# Mutating a minibinder against a ricin B lectin domain

The target was a ricin B lectin domain-containing protein from Rhodocollybia butyracea, possibly a single domain of it. Its site combined strands bearing aromatic and aliphatic side chains with surrounding loops and a short helix. All structures and binding outcomes here came from computation, not experiment.

Target sequence: MPGPESGVYIITSLCGQGGTVGVPNPTNPSRPPQSEPLVTVPHDFLQNKWHIFRSLQDGPYMITSVSSFYMLTGVQDDNSVIATNDRTESAEWEITGFDNQAPDLYVIHRSRGSQAWTVEAEQTPETQSPITVSTLQLDENLPPKPTQLFKFSRLD

Starting 83-residue binder: MTKEEILELLKEYMKENPEEFKEYNISLEDFKKFFLEELEKVGFEDLMKEVNPDPTEEQLREVGLNIIDVFFEAYIRKKKRLQ

Structure prediction before any mutation:
């Protein structure tokens, strides 16, 4: 299934209470950090907007924080997903749909790989659960688990 | 930030990163064309509304430079895949 068109989105985790993907409020808003962790945040949190850039018709994608410092996403050595100002640390992503009747649901994983965005912990609006990568559970006969499913809602 | 302001930042970016343009054999004029086209597609005015409310001049400048840097990386990746 084709991924989302380029645009600005809110990305909602289907794990637990459905927090959105965002970055924490900065410790020092005058100085952009070198990196910020991706975490779940409430739907009305200001720093939860993402620029989705589809390079060609089928991808790959770049995913960039909008409402913080406009930084590319990538993966740290501990498998944490981060927004980083170092382009060499950024990743190319695939964003893959799998259900015609749920066209806004996707899996996000590394291009040419199986490491997928994952939220493991149950979440509440007040809890910031980290976004990590872990092996995508690919069973062609089963849908992806909610821990690796995300809803993309375009801002227009 | 206005379209004119981000174009001024683009001039600074090109001045500060000449080696990357040379390394990837990227025409300054071609990148500028790509940059403006992609800003129009994403809706630059709407994008700037989603930057944190009441940004300082320093935050706005850094965000502008980061936007340019991201689109430069996007251009590089697109060229590599088309070759």
């Amino acid at each position: 299934m084709p991924g989302p068109e380029s645009g600005v989105y809110i990305i909602t985790s289907l794990c637990g209470q459905g927090g959105t993907v965002g970055v924490p409020n900065p410790t020092n808003p005058s100085r952009p950090p070198q990196s910020e962790p991706l975490v779940t945040v409430p739907h009305d949190f200001l720093q939860n907007k993402w620029h989705i850039f589809r390079s060609l018709q089928d991808g790959p994608y770049m995913i960039t924080s909008v409402s913080s410092f406009y930084m590319l996403t990538g993966v740290q050595d501990d498998n944490s997903v981060i927004a980083t100002n170092d382009r060499t640390e950024s990743a190319e992503w695939e964003i893959t749909g799998f259900d015609n009747q749920a066209p806004d649901l996707y899996v996000i994983h590394r291009s040419r790989g199986s490491q997928a965005w994952t939220v493991e912990a149950e979440q509440t609006p007040e809890t910031q659960s980290p976004i990590t990568v872990s092996t995508l559970q690919l069973d062609e006969n089963l849908p992806p688990k909610p821990t690796q499913l995300f809803k993309f809602s375009r801002l227009d | 930030m206005t379209k004119e302001e981000i174009l001024e930042l683009l001039k600074e970016y090109m001045k500060e990163n000449p080696e990357e343009f040379k390394e990837y054999n990227i025409s300054l004029e071609d990148f500028k064309k790509f940059f403006l086209e992609e800003l129009e597609k994403v809706g630059f005015e709407d994008l700037m509304k989603e930057v944190n409310p009441d940004p300082t001049e320093e935050q706005l400048r850094e965000v502008g430079l980061n936007i340019i840097d991201v689109f430069f990386e996007a251009y590089i990746r697109k060229k590599k895949r088309l070759q």

The binder's fifth helix initially made most of the contacts, running from target Pro29 past Phe69, Tyr70 and Arg87 to Leu56. Mutated residues below always belong to the binder.

## Trial 1: Leu47 to Ile, Glu73 to Arg

These mutations were predicted to be severely damaging and were discarded. In helix 5, Glu73 had formed a salt bridge with target Arg87. Arg73 hydrogen-bonded to target Ser90 but set positive charge beside Arg87, a likely source of repulsion. In helix 4, Ile47 kept contact with target Tyr70 but lost Val66.

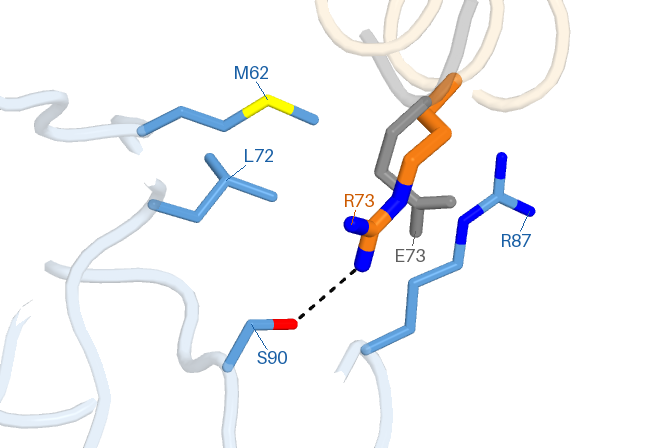
Glu73 to Arg near target Met62, Arg87 and Ser90, with the old side chain gray, the new orange and target residues blue. Only one of the repeated predictions is pictured each time, with dashes for its possible hydrogen bonds; a bond that most other predictions lack is treated as absent in the text.

## Trial 2: Asp46 to Ala, Glu50 to Met

The calculation favored this pair, which became the best design so far. In helix 4, Glu50 had packed against target Lys49, while Met50 also reached Val8 and Val66. A nonpolar side chain plausibly suited those valines better. Position 46 had no stable contact before or after, though its contribution could not be excluded.

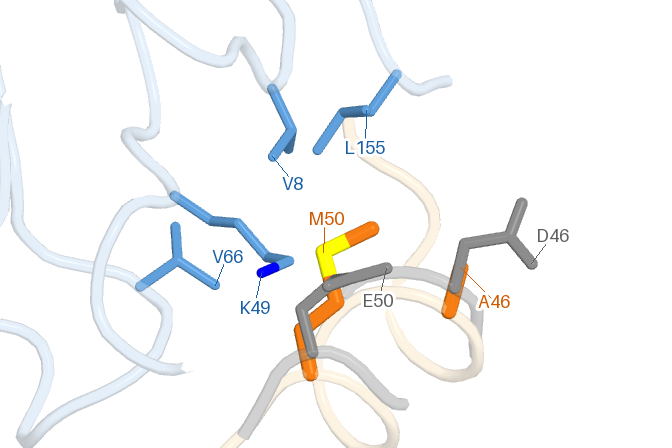
Glu50 to Met and Asp46 to Ala, with target Val8, Lys49, Val66 and Leu155.

## Trial 3: Leu47 to Arg, Ile67 to Met

This combination was strongly disfavored by the calculation and set aside. Leu47 had rested on target Val66 and Tyr70, whereas Arg47 held no lasting contact, and binder Met50 lost both target valines. Charge probably suited this hydrophobic patch poorly. Met67, in helix 5, preserved the isoleucine's contact with target Tyr70.

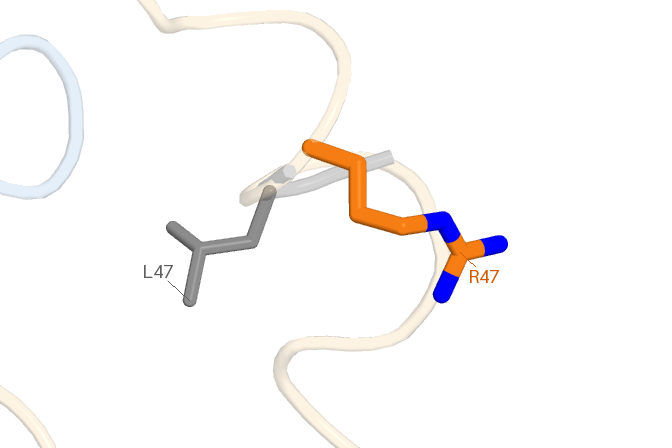
Leu47 to Arg, with the old binder overlaid on the new pose and no target residue near enough to draw.

## Trial 4: Val70 to Leu, Arg81 to Lys

Predicted to be damaging, these helix 5 mutations were not kept. Leu70 exchanged contact with target Leu72 for Met62, and its bulk may have displaced the helix. Lys81 still touched target Leu56 but lost the arginine's Pro60 contact and Glu92 salt bridge, although binder Arg77 took up that pairing.

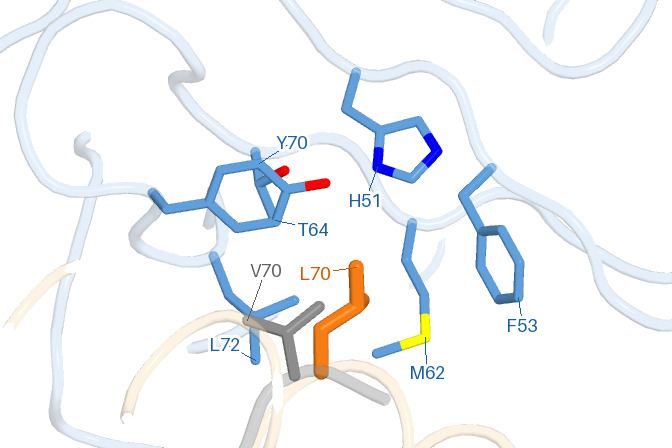
Val70 to Leu among target Met62, Thr64, Tyr70 and Leu72.

## Trial 5: Val42 to Thr, Val70 to Ala

The pair was predicted to be advantageous and became the best design so far. In helix 3, Thr42 retained the valine's packing on target His51 and added a hydrogen bond to it. Ala70 lost target Thr64 but kept Tyr70 and Leu72. The new hydroxyl, a closer fit of helix 5, or both might explain the gain.

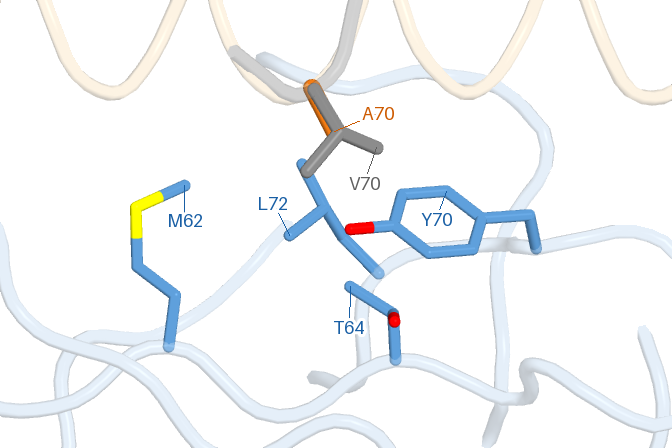
Val70 to Ala beside target Thr64, Tyr70 and Leu72.

## Trial 6: Glu20 to Gln, Val51 to Ala

The calculation disfavored these mutations, and they were dropped. In helix 2, the Glu20 salt bridge with target Arg87 became a neutral, presumably weaker hydrogen bond. Loop residue Val51 had only grazed target Val66 and Ser67, and alanine grazed just Val66.

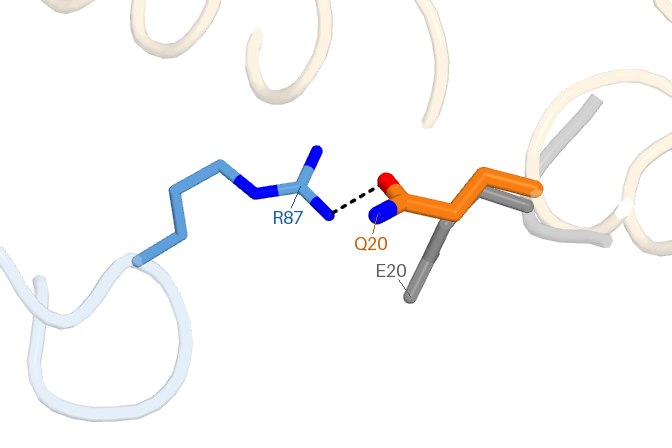
Glu20 to Gln with target Arg87.

## Trial 7: Glu20 to Lys, Glu58 to Asp

This variant was predicted to be highly damaging and was discarded. Lys20 lost the salt bridge with target Arg87, while the shorter Asp58 in helix 5 lost a faint contact with target Ser30. Together with Trial 6, this suggested that position 20 preferred a negative charge, though neither trial changed it alone.

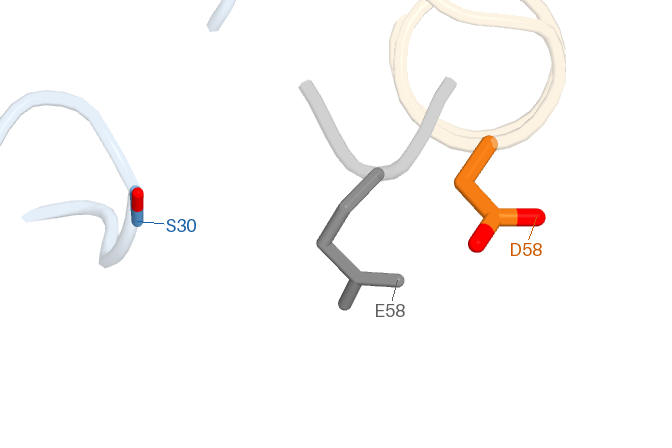
Glu58 to Asp near target Ser30.

## Trial 8: Thr42 to Lys, Asn66 to Tyr

Strongly disfavored by the calculation, this pair was abandoned. No reliable binding pose emerged, so the new contacts were unknown. Thr42 had hydrogen-bonded to target His51, and Asn66, in helix 5, to target Asn85 and the Phe69 backbone. Larger side chains may not have fitted these polar sites.

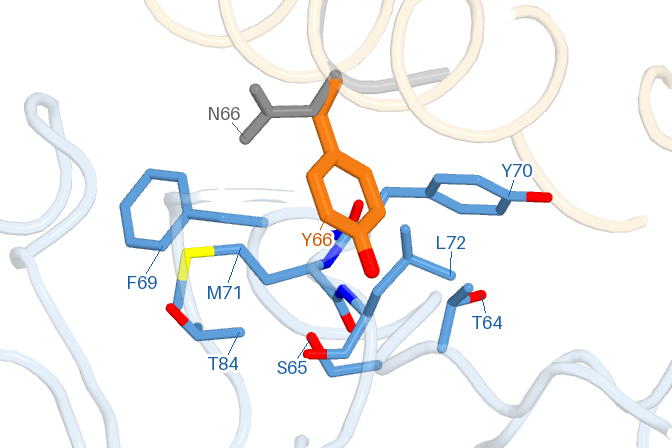
Asn66 to Tyr overlaid on the earlier design's pose, near target Phe69, Tyr70 and Met71.

## Trial 9: Tyr13 to Met, Phe72 to Asp

These mutations were predicted to be severely damaging and were not retained. The complex could not be modelled with confidence. Phe72 in helix 5 had packed against target Arg87, which Tyr13 in helix 1 only brushed. Those modest contacts did not explain the loss; removing aromatic rings may have disturbed the binder's own core.

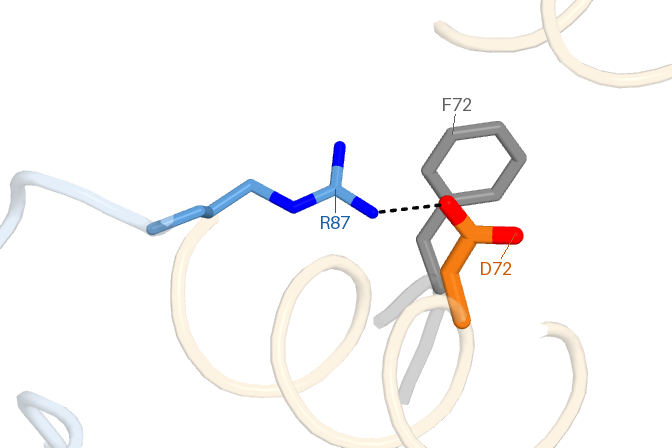
Phe72 to Asp with target Arg87.

## Trial 10: Ala74 to Pro, Arg77 to Lys

The calculation strongly disfavored this pair, so it was dropped. Its placement on the target was uncertain. Ala74 had lain near target Phe53, and proline, lacking a backbone amide hydrogen, probably distorted helix 5. Lysine might also have failed to reproduce Arg77's hydrogen bonds to target Ser90 and packing on Met62 and Glu92.

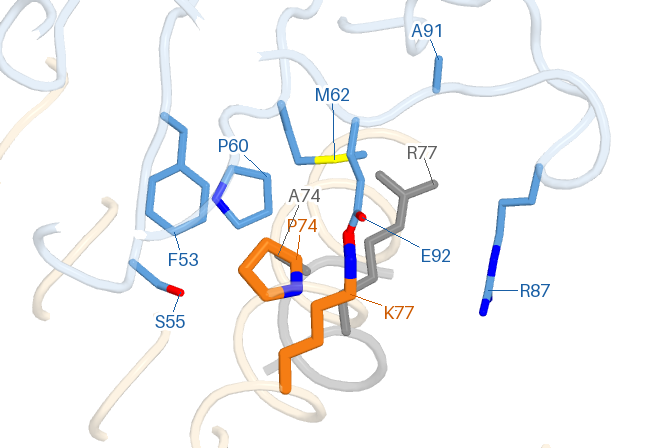
Arg77 to Lys and Ala74 to Pro, with target Phe53, Met62 and Glu92.

## Trial 11: Glu62 to Asp, Asp69 to Glu

These helix 5 mutations were predicted to be tolerated, leaving the best design so far unchanged. Asp62 kept contact with target Pro32 and added a salt bridge to Arg31, without net benefit. Glu69 preserved the packing and salt bridge with target Arg87, as expected of a similar acid.

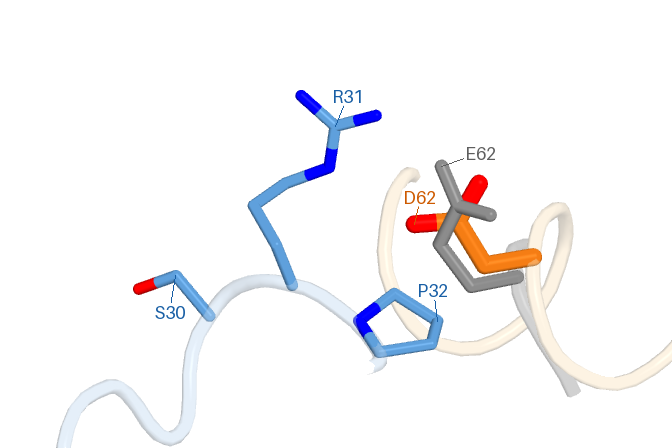
Glu62 to Asp beside target Arg31 and Pro32.

## Trial 12: Asp69 to Ser, Phe71 to Met

The calculation rated this pair as tolerated, with no gain to carry forward. Ser69 gave up the salt bridge and hardly reached target Arg87, perhaps affordable because binder Glu20 and Glu73 still paired with it. Met71, also in helix 5, remained hydrophobic and packed on target Phe53 as phenylalanine had.

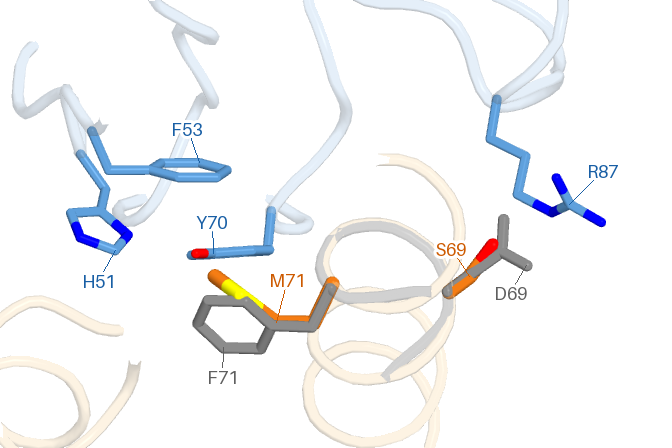
Phe71 to Met and Asp69 to Ser, with target Phe53 and Arg87.

## Trial 13: Met50 to Ala, Pro55 to Tyr

Predicted to be advantageous, this variant became the best design so far. Loop residue Pro55 had made no stable contact, but Tyr55 packed on target Phe69 and hydrogen-bonded to the Ser67 and Phe69 backbone, plausibly using both ring and hydroxyl. Ala50 kept target Lys49 and Val66 while losing Val8 and Leu155. Binder Ala46 now reached target Val8, suggesting that helix 4 had resettled.

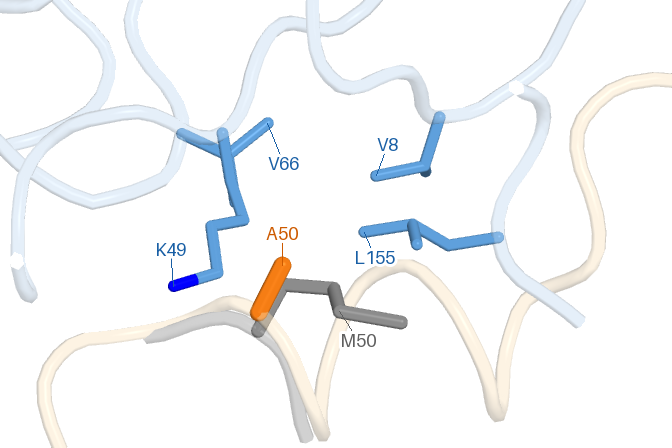
Met50 to Ala with target Val8, Lys49, Val66 and Leu155.

## Trial 14: Tyr55 to Ala, Leu82 to Tyr

The pair was disfavored by the calculation and discarded. Ala55 lost all the tyrosine's contacts with target Ser67 and Phe69. At the end of helix 5, Tyr82 lost only a marginal contact with target Leu56, making position 55 the likelier cause.

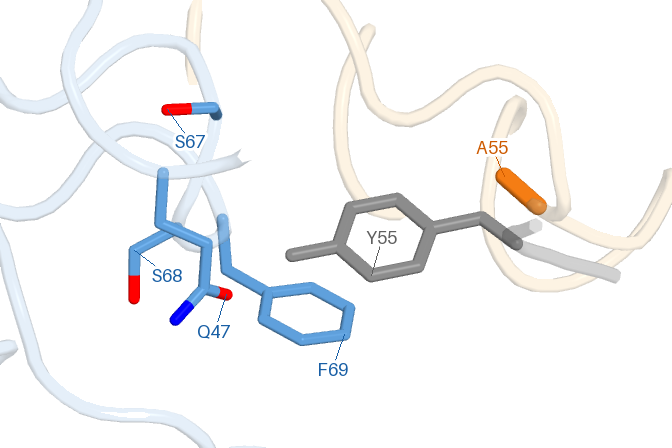
Tyr55 to Ala beside target Ser67, Ser68 and Phe69.

## Trial 15: Thr42 to Asp, Asp69 to Tyr

These mutations were predicted to be damaging and were not kept. Asp42 still hydrogen-bonded to target His51 but lost the Gly7 contact and a backbone hydrogen bond to Arg154. Tyr69 packed on target Arg87 without a salt bridge. Since serine had been tolerated at 69, tyrosine's bulk or the change at 42 seemed likelier causes than the lost charge.

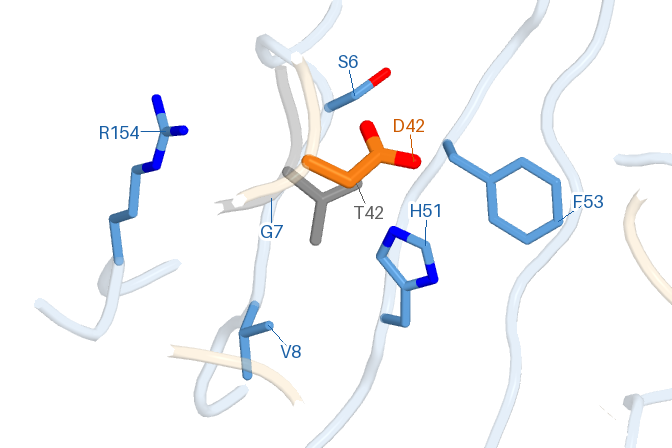
Thr42 to Asp with target Gly7, His51 and Arg154.

## Trial 16: Pro53 to Tyr, Leu82 to Phe

The calculation disfavored this pair, and it was set aside. Tyr53 lost the proline's packing on target Leu46 and may have loosened the binder's loop. Phe82 packed more fully on target Leu56, but binder Lys78 and Arg81 lost that residue, suggesting competition for the same surface.

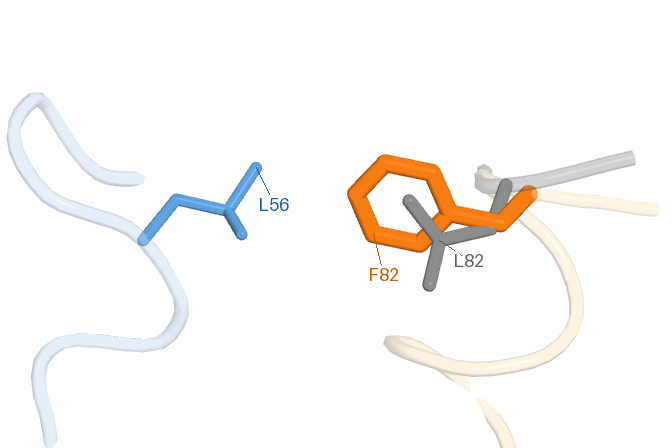
Leu82 to Phe against target Leu56.

## The resulting design

The overall best came from Trial 13 and carried Thr42, Ala46, Ala50, Tyr55 and Ala70. The calculation strongly favored it over the start and modelled its interface with confidence.

Final sequence: MTKEEILELLKEYMKENPEEFKEYNISLEDFKKFFLEELEKTGFEALMKAVNPDYTEEQLREVGLNIIDAFFEAYIRKKKRLQ

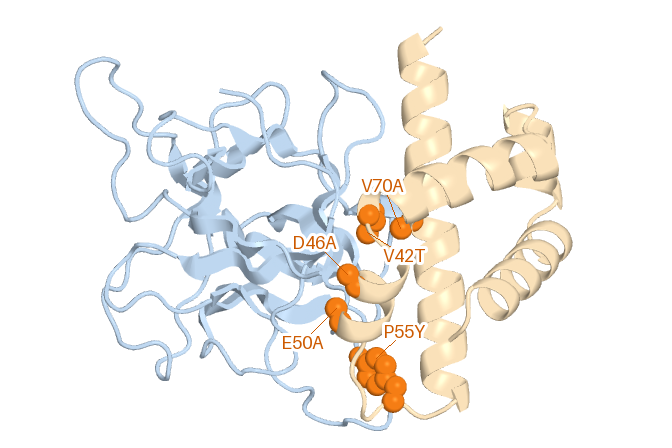
The final complex, with the target pale blue, the binder pale orange and side chains differing from the start as orange spheres.

## What this target wants

Because mutations came in pairs, individual preferences remained inferences. The predictions favored acids at binder positions 20 and 73 facing target Arg87, whereas 69 also accepted serine. The favored designs kept Arg77 and Arg81 near target Ser90 and Glu92.

On the hydrophobic surface, the predictions favored Leu47 against target Val66, nonpolar residues at 46 and 50, a small Ala70 against target Tyr70, and phenylalanine or methionine at 71 against target Phe53. They also favored Thr42 at target His51, Tyr55 and Asn66 at the target's Phe69 loop, and Pro53 against target Leu46.

The predictions argued against positive charge at 20, 47 or 73, lysine or aspartate at 42, added bulk at 66 or 70, aromatics at 82, aspartate at 72, and proline within helix 5.